# Antibody Fv designs against a Sphingobacterium protein

The target is a carboxypeptidase regulatory-like domain-containing protein from Sphingobacterium.

Target sequence: MKKLVTLITFCLMYLFSFAQGNVEVKGKVTDENGQAIAKAEVVINNTTHTLTTNEKGEFSINLPEGKYVIKVSKLAYGTKRVVLEVVSDTQVDVSLEKIKRSKTSRA

Starting Fv, numbered sequentially along each chain: VH: EVKLQESGGGLVQPGGSLKLSCATSGFTFSTSDMYWVRQTPEKRLEWVAYINSKGNFTYYPDTVKGRFTISRDNAKNTLYLQMSRLKSEDTAMYYCARDTGIIIIDYWGQGTTVTVSS VL: DIVLTQSPSSLSASLGDTITITCHASQNIKFFLSWYQQKPGNIPKLLIYKAILLQTGVPSRFSGSGSGTGFTLTISSLQPEDIATYYCQQEYQDSVTFGGGTKLEIK

Predicted structure:
Amino acid sequence: MKKLVTLITFCLMYLFSFAQGNVEVKGKVTDENGQAIAKAEVVINNTTHTLTTNEKGEFSINLPEGKYVIKVSKLAYGTKRVVLEVVSDTQVDVSLEKIKRSKTSRA
Amino acid sequence: EVKLQESGGGLVQPGGSLKLSCATSGFTFSTSDMYWVRQTPEKRLEWVAYINSKGNFTYYPDTVKGRFTISRDNAKNTLYLQMSRLKSEDTAMYYCARDTGIIIIDYWGQGTTVTVSS
Amino acid sequence: DIVLTQSPSSLSASLGDTITITCHASQNIKFFLSWYQQKPGNIPKLLIYKAILLQTGVPSRFSGSGSGTGFTLTISSLQPEDIATYYCQQEYQDSVTFGGGTKLEIK
Repeated sequence: MKKLVTLITFCLMYLFSFAQGNVEVKGKVTDENGQAIAKAEVVINNTTHTLTTNEKGEFSINLPEGKYVIKVSKLAYGTKRVVLEVVSDTQVDVSLEKIKRSKTSRA
Repeated sequence: EVKLQESGGGLVQPGGSLKLSCATSGFTFSTSDMYWVRQTPEKRLEWVAYINSKGNFTYYPDTVKGRFTISRDNAKNTLYLQMSRLKSEDTAMYYCARDTGIIIIDYWGQGTTVTVSS
Repeated sequence: DIVLTQSPSSLSASLGDTITITCHASQNIKFFLSWYQQKPGNIPKLLIYKAILLQTGVPSRFSGSGSGTGFTLTISSLQPEDIATYYCQQEYQDSVTFGGGTKLEIK
């Protein structure tokens, strides 16, 4: 009885800790003209998570409350870093500029 | 024309402190993320500090965390590196460097030499 | 930390040769890799960013390739001014690391 109650209590505290700390972070990535950028890389510091935007330029992830740097990048575009304080469900909008003077190098 | 000029290097004993400055001109400093990068006598390149354009986010590699502090004064277009508890391993040429928002270091200063010897 | 291993550490080549320098990352860094040239007595100069994109003002005989963990800098039609040490650099998350360098000499 005591061992089972202790194990259940430990498991509940563990689950409660994860659920209480996580909030939804949503984002949208667009170009200078407001057009969605699909398949942009979204890299978040202090996590092992990386993700990409969908066809509407959207991404979503659940993160513990805290301070984050979100890096958004796509080949042929600039890169944006956004410092974000996550305390509740959060929306992040990011605009990337197309690199006008870039050339693809080939051997 | 972009210019980055470091100053404040010199000879110090282990455990000592120095404050480096980087005067900038020829670009909008207040919108640029900035770095300090050092080159050791063995010619290895090592990042030592980052600060975002607003100055509200900094980060450091473990080798200098707690000993080095990057800061900026956007009104004076100047970047700083406060170094404390210096070790012989900190002997290097120190460069300030600009990030253009494409997550690359595209302009480097001329460097200032820090020598830590007993 | 993400370790970048460059090969070779040095090489000697003739004018007009094509040479390659490799950079191996200890984990997947997608396209977040740059190449720098440091001529003797000079500061480093950016050549290639996002693995394959040529920086403005860099001759087209320089090219970059690769993604993920394996990257290559190729220099064709070697010129006397290409005597330098070449470094790869990653910025995948908020950490920055450099390769150990490759010293190029012209015979």

All structures and effects of sequence changes described here are computed predictions, not measurements.

## CDR-L2 and CDR-H3

Light-chain I52R is predicted to weaken binding greatly. The original CDR-L2 isoleucine rests against target Leu75 and forms backbone hydrogen bonds with target Ser105. With arginine, the Fv cannot be placed reliably on the target. A long, charged side chain is probably a poor partner for leucine, and the starting Fv remains the working design.

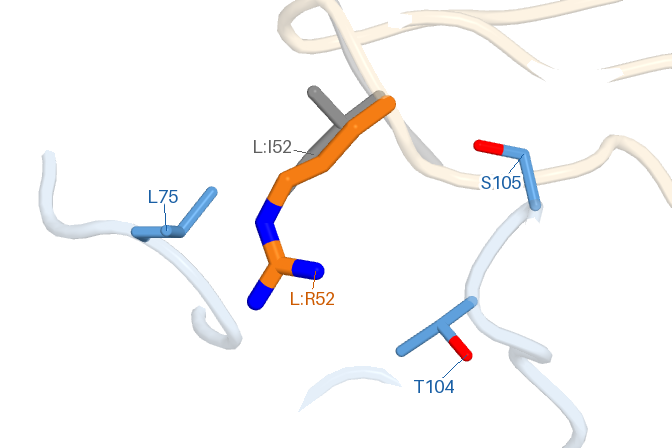
Light-chain I52R is shown near target Leu75, Thr104 and Ser105, with the old side chain gray, the new one orange and target residues blue. Only one of the repeated predictions is pictured each time, with dashes for its possible hydrogen bonds; a bond that most other predictions lack is treated as absent in the text.

Heavy-chain I102D is predicted to bind better. In CDR-H3, isoleucine lies against target Gly78, whereas aspartate hydrogen-bonds to the backbone of target Thr79. Light-chain Tyr92 also gains contact with target Val43, while light-chain Tyr49 loses target Ile99. The exposed backbone of this target loop seems to suit a short hydrogen-bond acceptor. This becomes the working design.

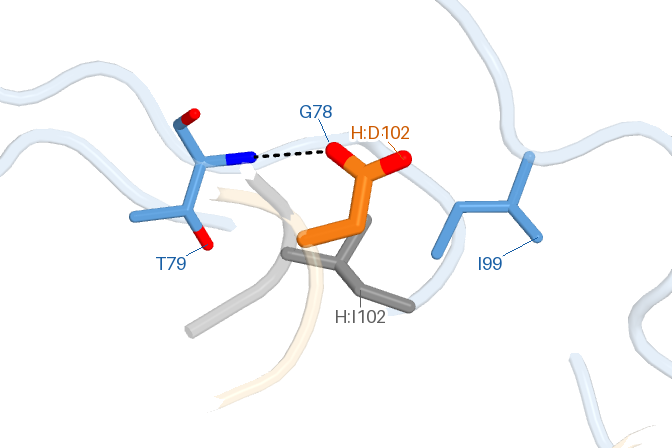
Heavy-chain I102D is shown with target Gly78, Thr79 and Ile99.

With heavy-chain G101Y + D102G and light-chain Q93N, predicted affinity decreases sharply. Heavy-chain Tyr101 reaches target Gly78 and Ile99 and bonds to the Thr79 backbone, but Gly102 gives up the aspartate's hydrogen bond. In CDR-L3, Gln93 contacts target Val43 and bonds to the backbones of Ile44 and Thr47, while the shorter asparagine only grazes the surface. These losses may outweigh the tyrosine's gains, although the effects cannot be separated. None of the changes is kept.

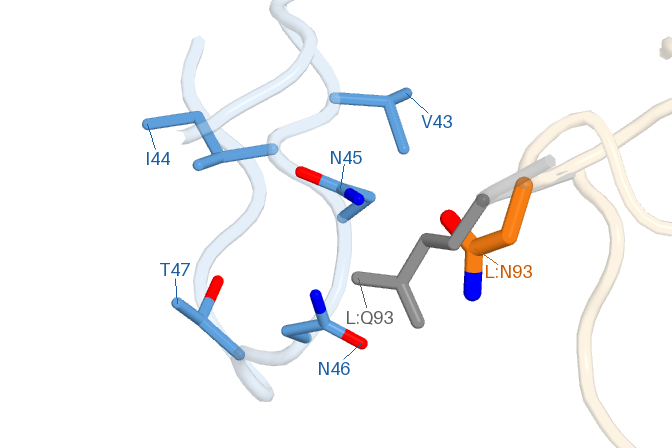
Light-chain Q93N is shown with target Val43, Ile44, Asn45, Asn46 and Thr47.

## CDR-L3

Light-chain D94Q is predicted to strengthen binding. Both side chains touch target Val69, so the contacts do not explain the gain. A neutral amide may be easier than a carboxylate to place beside a hydrophobic residue. Gln94 joins the working design.

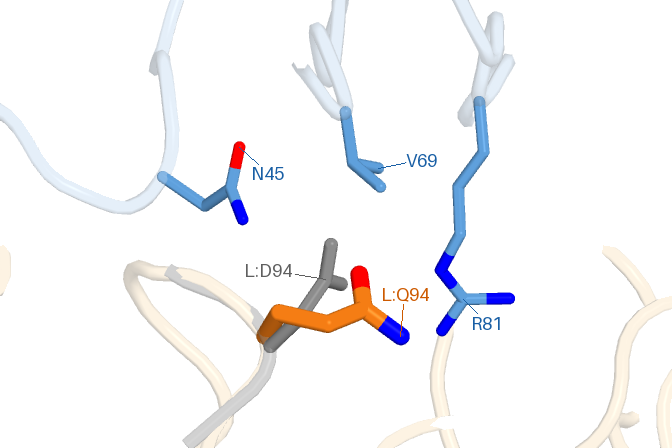
Light-chain D94Q is shown with target Asn45, Val69 and Arg81.

Predicted binding is improved by light-chain Y92I + Q93F. Isoleucine gives up the tyrosine's contact with target Val43 but retains the backbone hydrogen bond to target Lys71. Phenylalanine trades the glutamine's hydrogen bond to the target Thr47 backbone for broad contact with Val43, Thr47, Thr48 and Thr50. Light-chain Gln94 also gains a backbone hydrogen bond with target Asn45. The valine and threonines plausibly offer enough nonpolar surface for a ring, and both changes are carried forward as a pair.

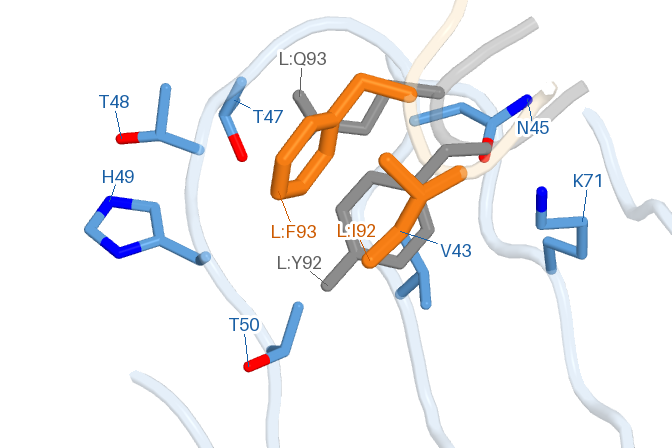
Light-chain Y92I + Q93F is shown with target Val43, Asn45, Thr47, Thr48, Thr50 and Lys71.

## CDR-L1

Light-chain F31M is expected to be a much weaker binder. Phenylalanine spans target Glu41, Ser73, Lys74 and Leu75, whereas methionine retains only Ser73 and Lys74. Light-chain Leu53 picks up contact with target Leu75, but a flexible side chain apparently cannot substitute for the broad, rigid ring. Phe31 stays.

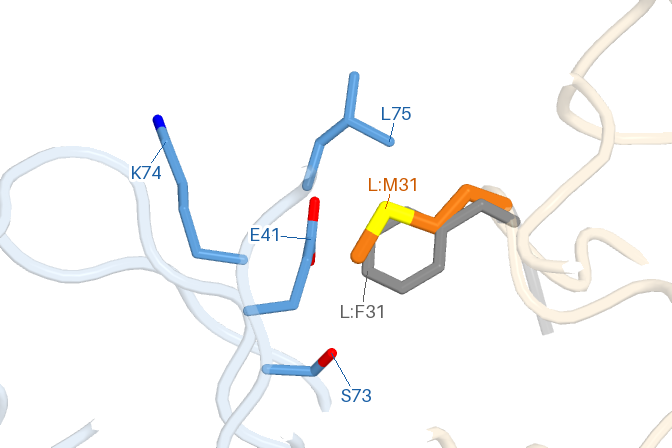
Light-chain F31M is shown with target Glu41, Ser73, Lys74 and Leu75.

Light-chain F32L is predicted to bind far worse. The ring covers target Glu41, Val43, Lys71 and Ser73, while leucine merely brushes the last two. Light-chain Lys50 loses its contacts with target Ser73 and Leu75, and heavy-chain Asn56 loses its hydrogen bond to target Lys67. New hydrogen bonds to target Thr79 and Arg81 do not compensate. Hydrophobicity alone seems insufficient across these target strands, and Phe32 is retained.

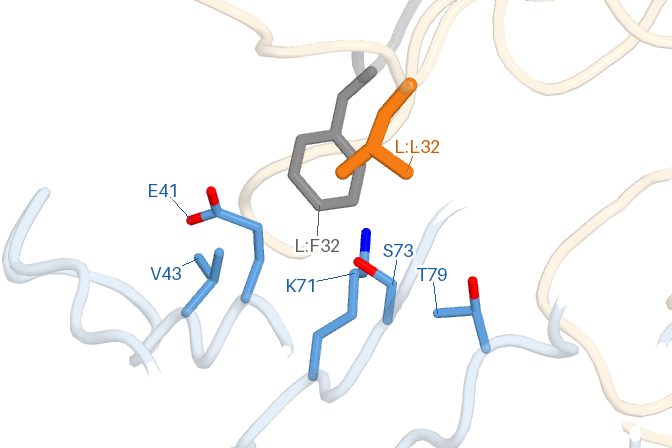
Light-chain F32L is shown with target Glu41, Val43, Lys71, Ser73 and Thr79.

## The first and second CDRs of each chain

Heavy-chain S32D + G55Y leaves predicted binding essentially unchanged. Position 32, in CDR-H1, has no consistent target contact as either residue. In CDR-H2, tyrosine reaches target Val83, which glycine does not. However, heavy-chain Asn56 loses its bond to target Lys67, and light-chain Tyr49 loses contact with target Ile99. Gains and losses may cancel, and the pair is not adopted.

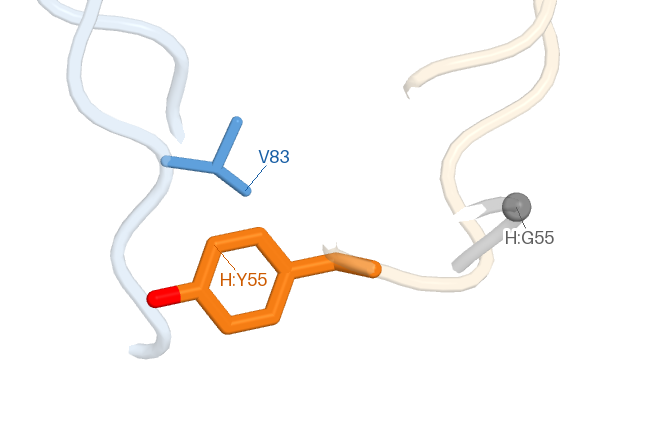
Heavy-chain G55Y is shown beside target Val83, with the previous binder superimposed on the new pose.

Predicted affinity decreases with light-chain L53D. This CDR-L2 leucine lightly touches target Ala76 and Ile99, and aspartate keeps only the marginal Ile99 contact. Light-chain Lys50 gains a hydrogen bond to target Thr79 but loses contact with Leu75. A charge may be unwelcome near these nonpolar residues, even at the rim. The working design keeps Leu53.

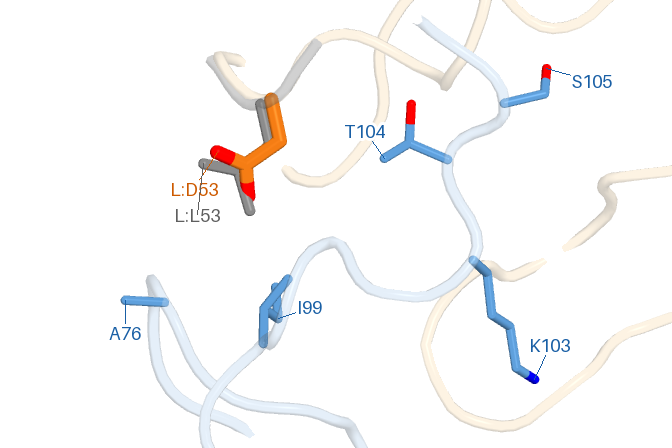
Light-chain L53D is shown with target Ala76, Ile99, Lys103, Thr104 and Ser105.

Heavy-chain Y50K is predicted to weaken binding severely. The CDR-H2 tyrosine makes only glancing contact with target Arg81, yet lysine leaves no dependable model of the complex. Repulsion from the arginine is one plausible cause, and loss of a ring that supports the antibody's loops is another. The change is discarded.

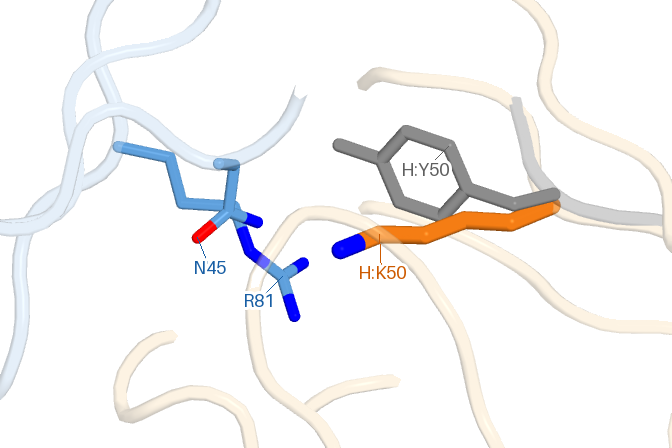
Heavy-chain Y50K is shown near target Asn45 and Arg81, with the variant superimposed on the earlier pose.

Light-chain K30L is predicted to bind about as well as the working design. The CDR-L1 lysine lies against target Glu41 and forms a salt bridge with it, while leucine preserves only the packing. The charge pair therefore seems to add little, perhaps because it is exposed to water. With no gain from the change, Lys30 remains.

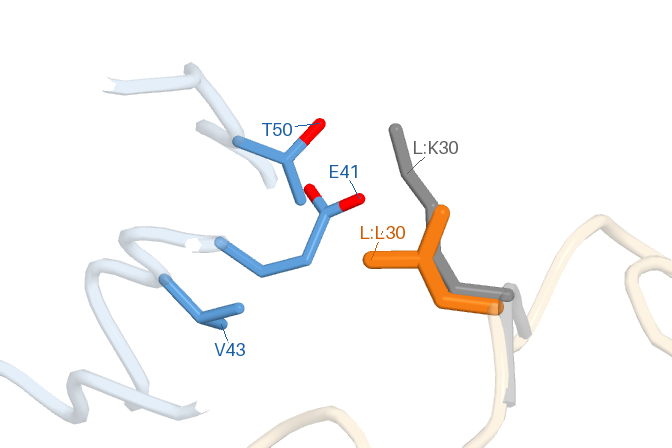
Light-chain K30L is shown with target Glu41, Val43 and Thr50.

## CDR-H3 and CDR-L3

Predicted binding is reduced by heavy-chain G101T with light-chain I92Y. Heavy-chain Gly101 skims target Thr79 and Lys80, and threonine skims only Thr79. The restored light-chain tyrosine adds contacts with target Val43 and Thr50 and keeps the backbone bond to Lys71. Elsewhere, hydrogen bonds form to target Thr79 and Arg81, while light-chain Lys50 loses target Leu75. Either change could be responsible, and neither is kept.

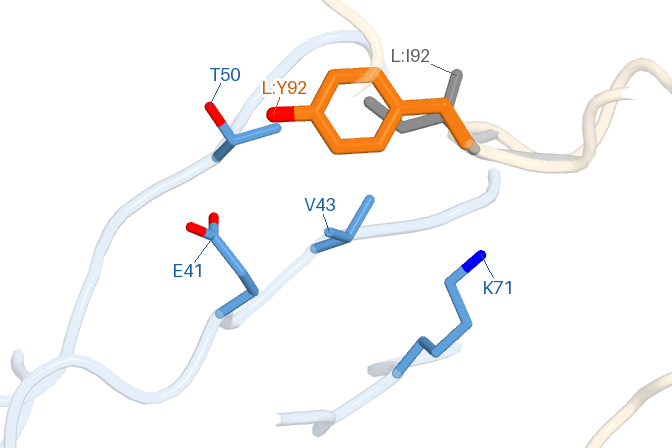
Light-chain I92Y is shown with target Glu41, Val43, Thr50 and Lys71.

Light-chain I92F alone is expected to be a weaker binder. Like tyrosine, phenylalanine retains isoleucine's bond to target Lys71 and adds contacts with Val43 and Thr50. However, light-chain Phe93 loses target Thr47, and Gln94 loses its backbone bond with target Asn45. Both aromatic variants suggest that a ring at position 92 competes with Phe93 for the same surface. Ile92 stays.

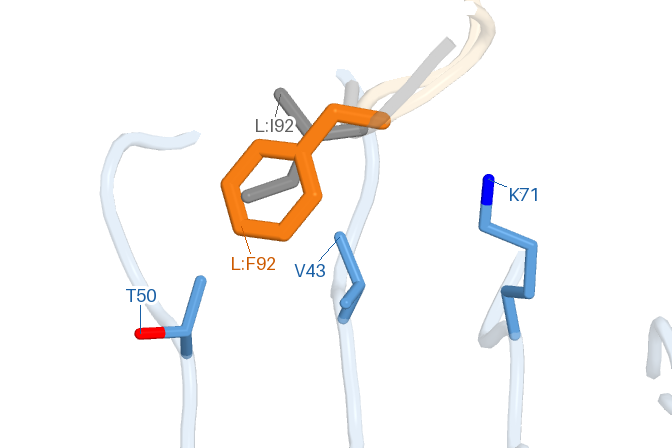
Light-chain I92F is shown with target Val43, Thr50 and Lys71.

## The heavy-chain loops and CDR-L2

Heavy-chain D33S + D99R with light-chain L54Q is predicted to bind far worse. Both aspartates, in CDR-H1 and CDR-H3, form salt bridges with target Arg81, while light-chain Leu54 has only a faint contact with target Lys103. The variant yields no trustworthy binding geometry. Removing the acids and placing a positive charge near Arg81 is the likeliest cause, although no change is isolated. The working design is unaltered.

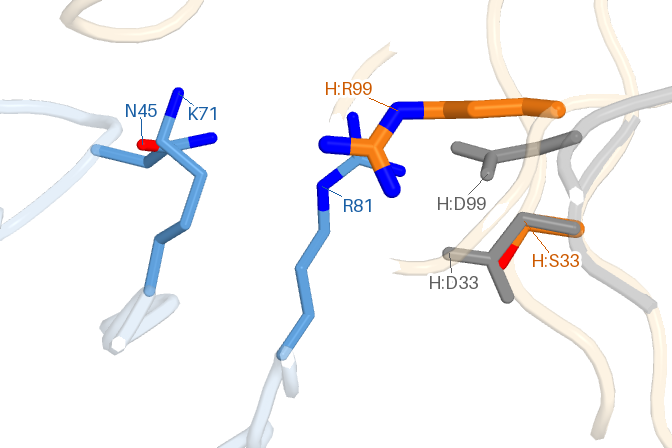
Heavy-chain D33S + D99R is shown near target Asn45, Lys71 and Arg81, with the variant superimposed on the earlier pose.

Predicted affinity increases with heavy-chain G55Y + F57Y + T58I. In CDR-H2, Phe57 contacts target Lys67, Val69 and Val83, whereas Tyr57 retains only Val69. Positions 55 and 58 make no lasting target contact before or after. Heavy-chain Asn56 now meets target Val83, and light-chain Gln94 meets target Asn46. The benefit may come from a subtle reseating of the loops and cannot be assigned to one change. All three are kept.

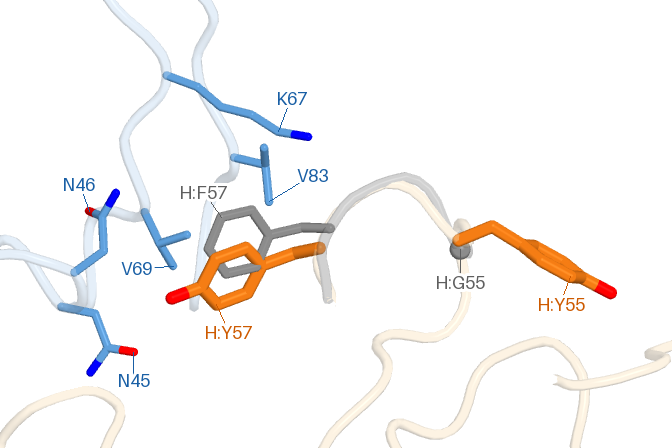
Heavy-chain G55Y + F57Y is shown with target Asn45, Asn46, Lys67, Val69 and Val83.

## The interface as a whole

The best design carries heavy-chain G55Y + F57Y + T58I + I102D and light-chain Y92I + Q93F + D94Q. It is predicted to bind far better than the starting Fv, with a confidently modelled interface.

Best design: VH: EVKLQESGGGLVQPGGSLKLSCATSGFTFSTSDMYWVRQTPEKRLEWVAYINSKYNYIYYPDTVKGRFTISRDNAKNTLYLQMSRLKSEDTAMYYCARDTGDIIIDYWGQGTTVTVSS VL: DIVLTQSPSSLSASLGDTITITCHASQNIKFFLSWYQQKPGNIPKLLIYKAILLQTGVPSRFSGSGSGTGFTLTISSLQPEDIATYYCQQEIFQSVTFGGGTKLEIK

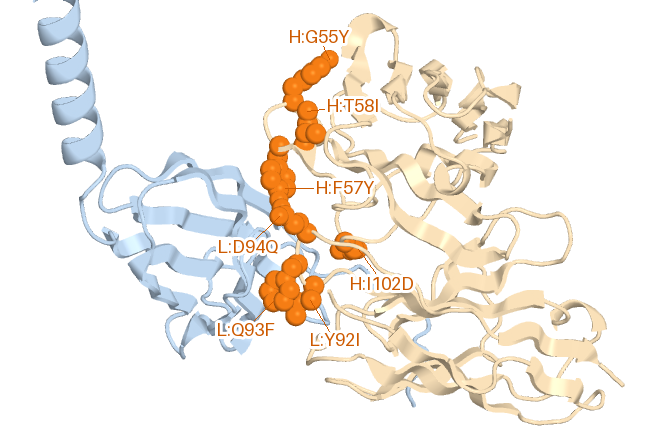
The final complex is shown with the target pale blue, the binder pale orange and side chains that differ from the start as orange spheres.

On the heavy chain, the predictions favor acidic residues at positions 33 and 99 facing target Arg81, tyrosine over lysine at 50, and a short acceptor at 102 for the target Thr79 backbone. An aromatic residue at 57 covers target Val69.

On the light chain, they favor phenylalanines at 31 and 32 over the target surface around Glu41 and Ser73, and nonpolar residues at 52 and 53 near target Leu75 and Ile99. CDR-L3 fares best with isoleucine at 92, a ring at 93 against target Val43 and the nearby threonines, and neutral glutamine at 94. Position 30 tolerates losing its salt bridge.

The predictions argue against positive charge near target Arg81, charged residues at light-chain 52 or 53, nonaromatic replacements at light-chain 31 or 32, and a second ring at light-chain 92 beside Phe93.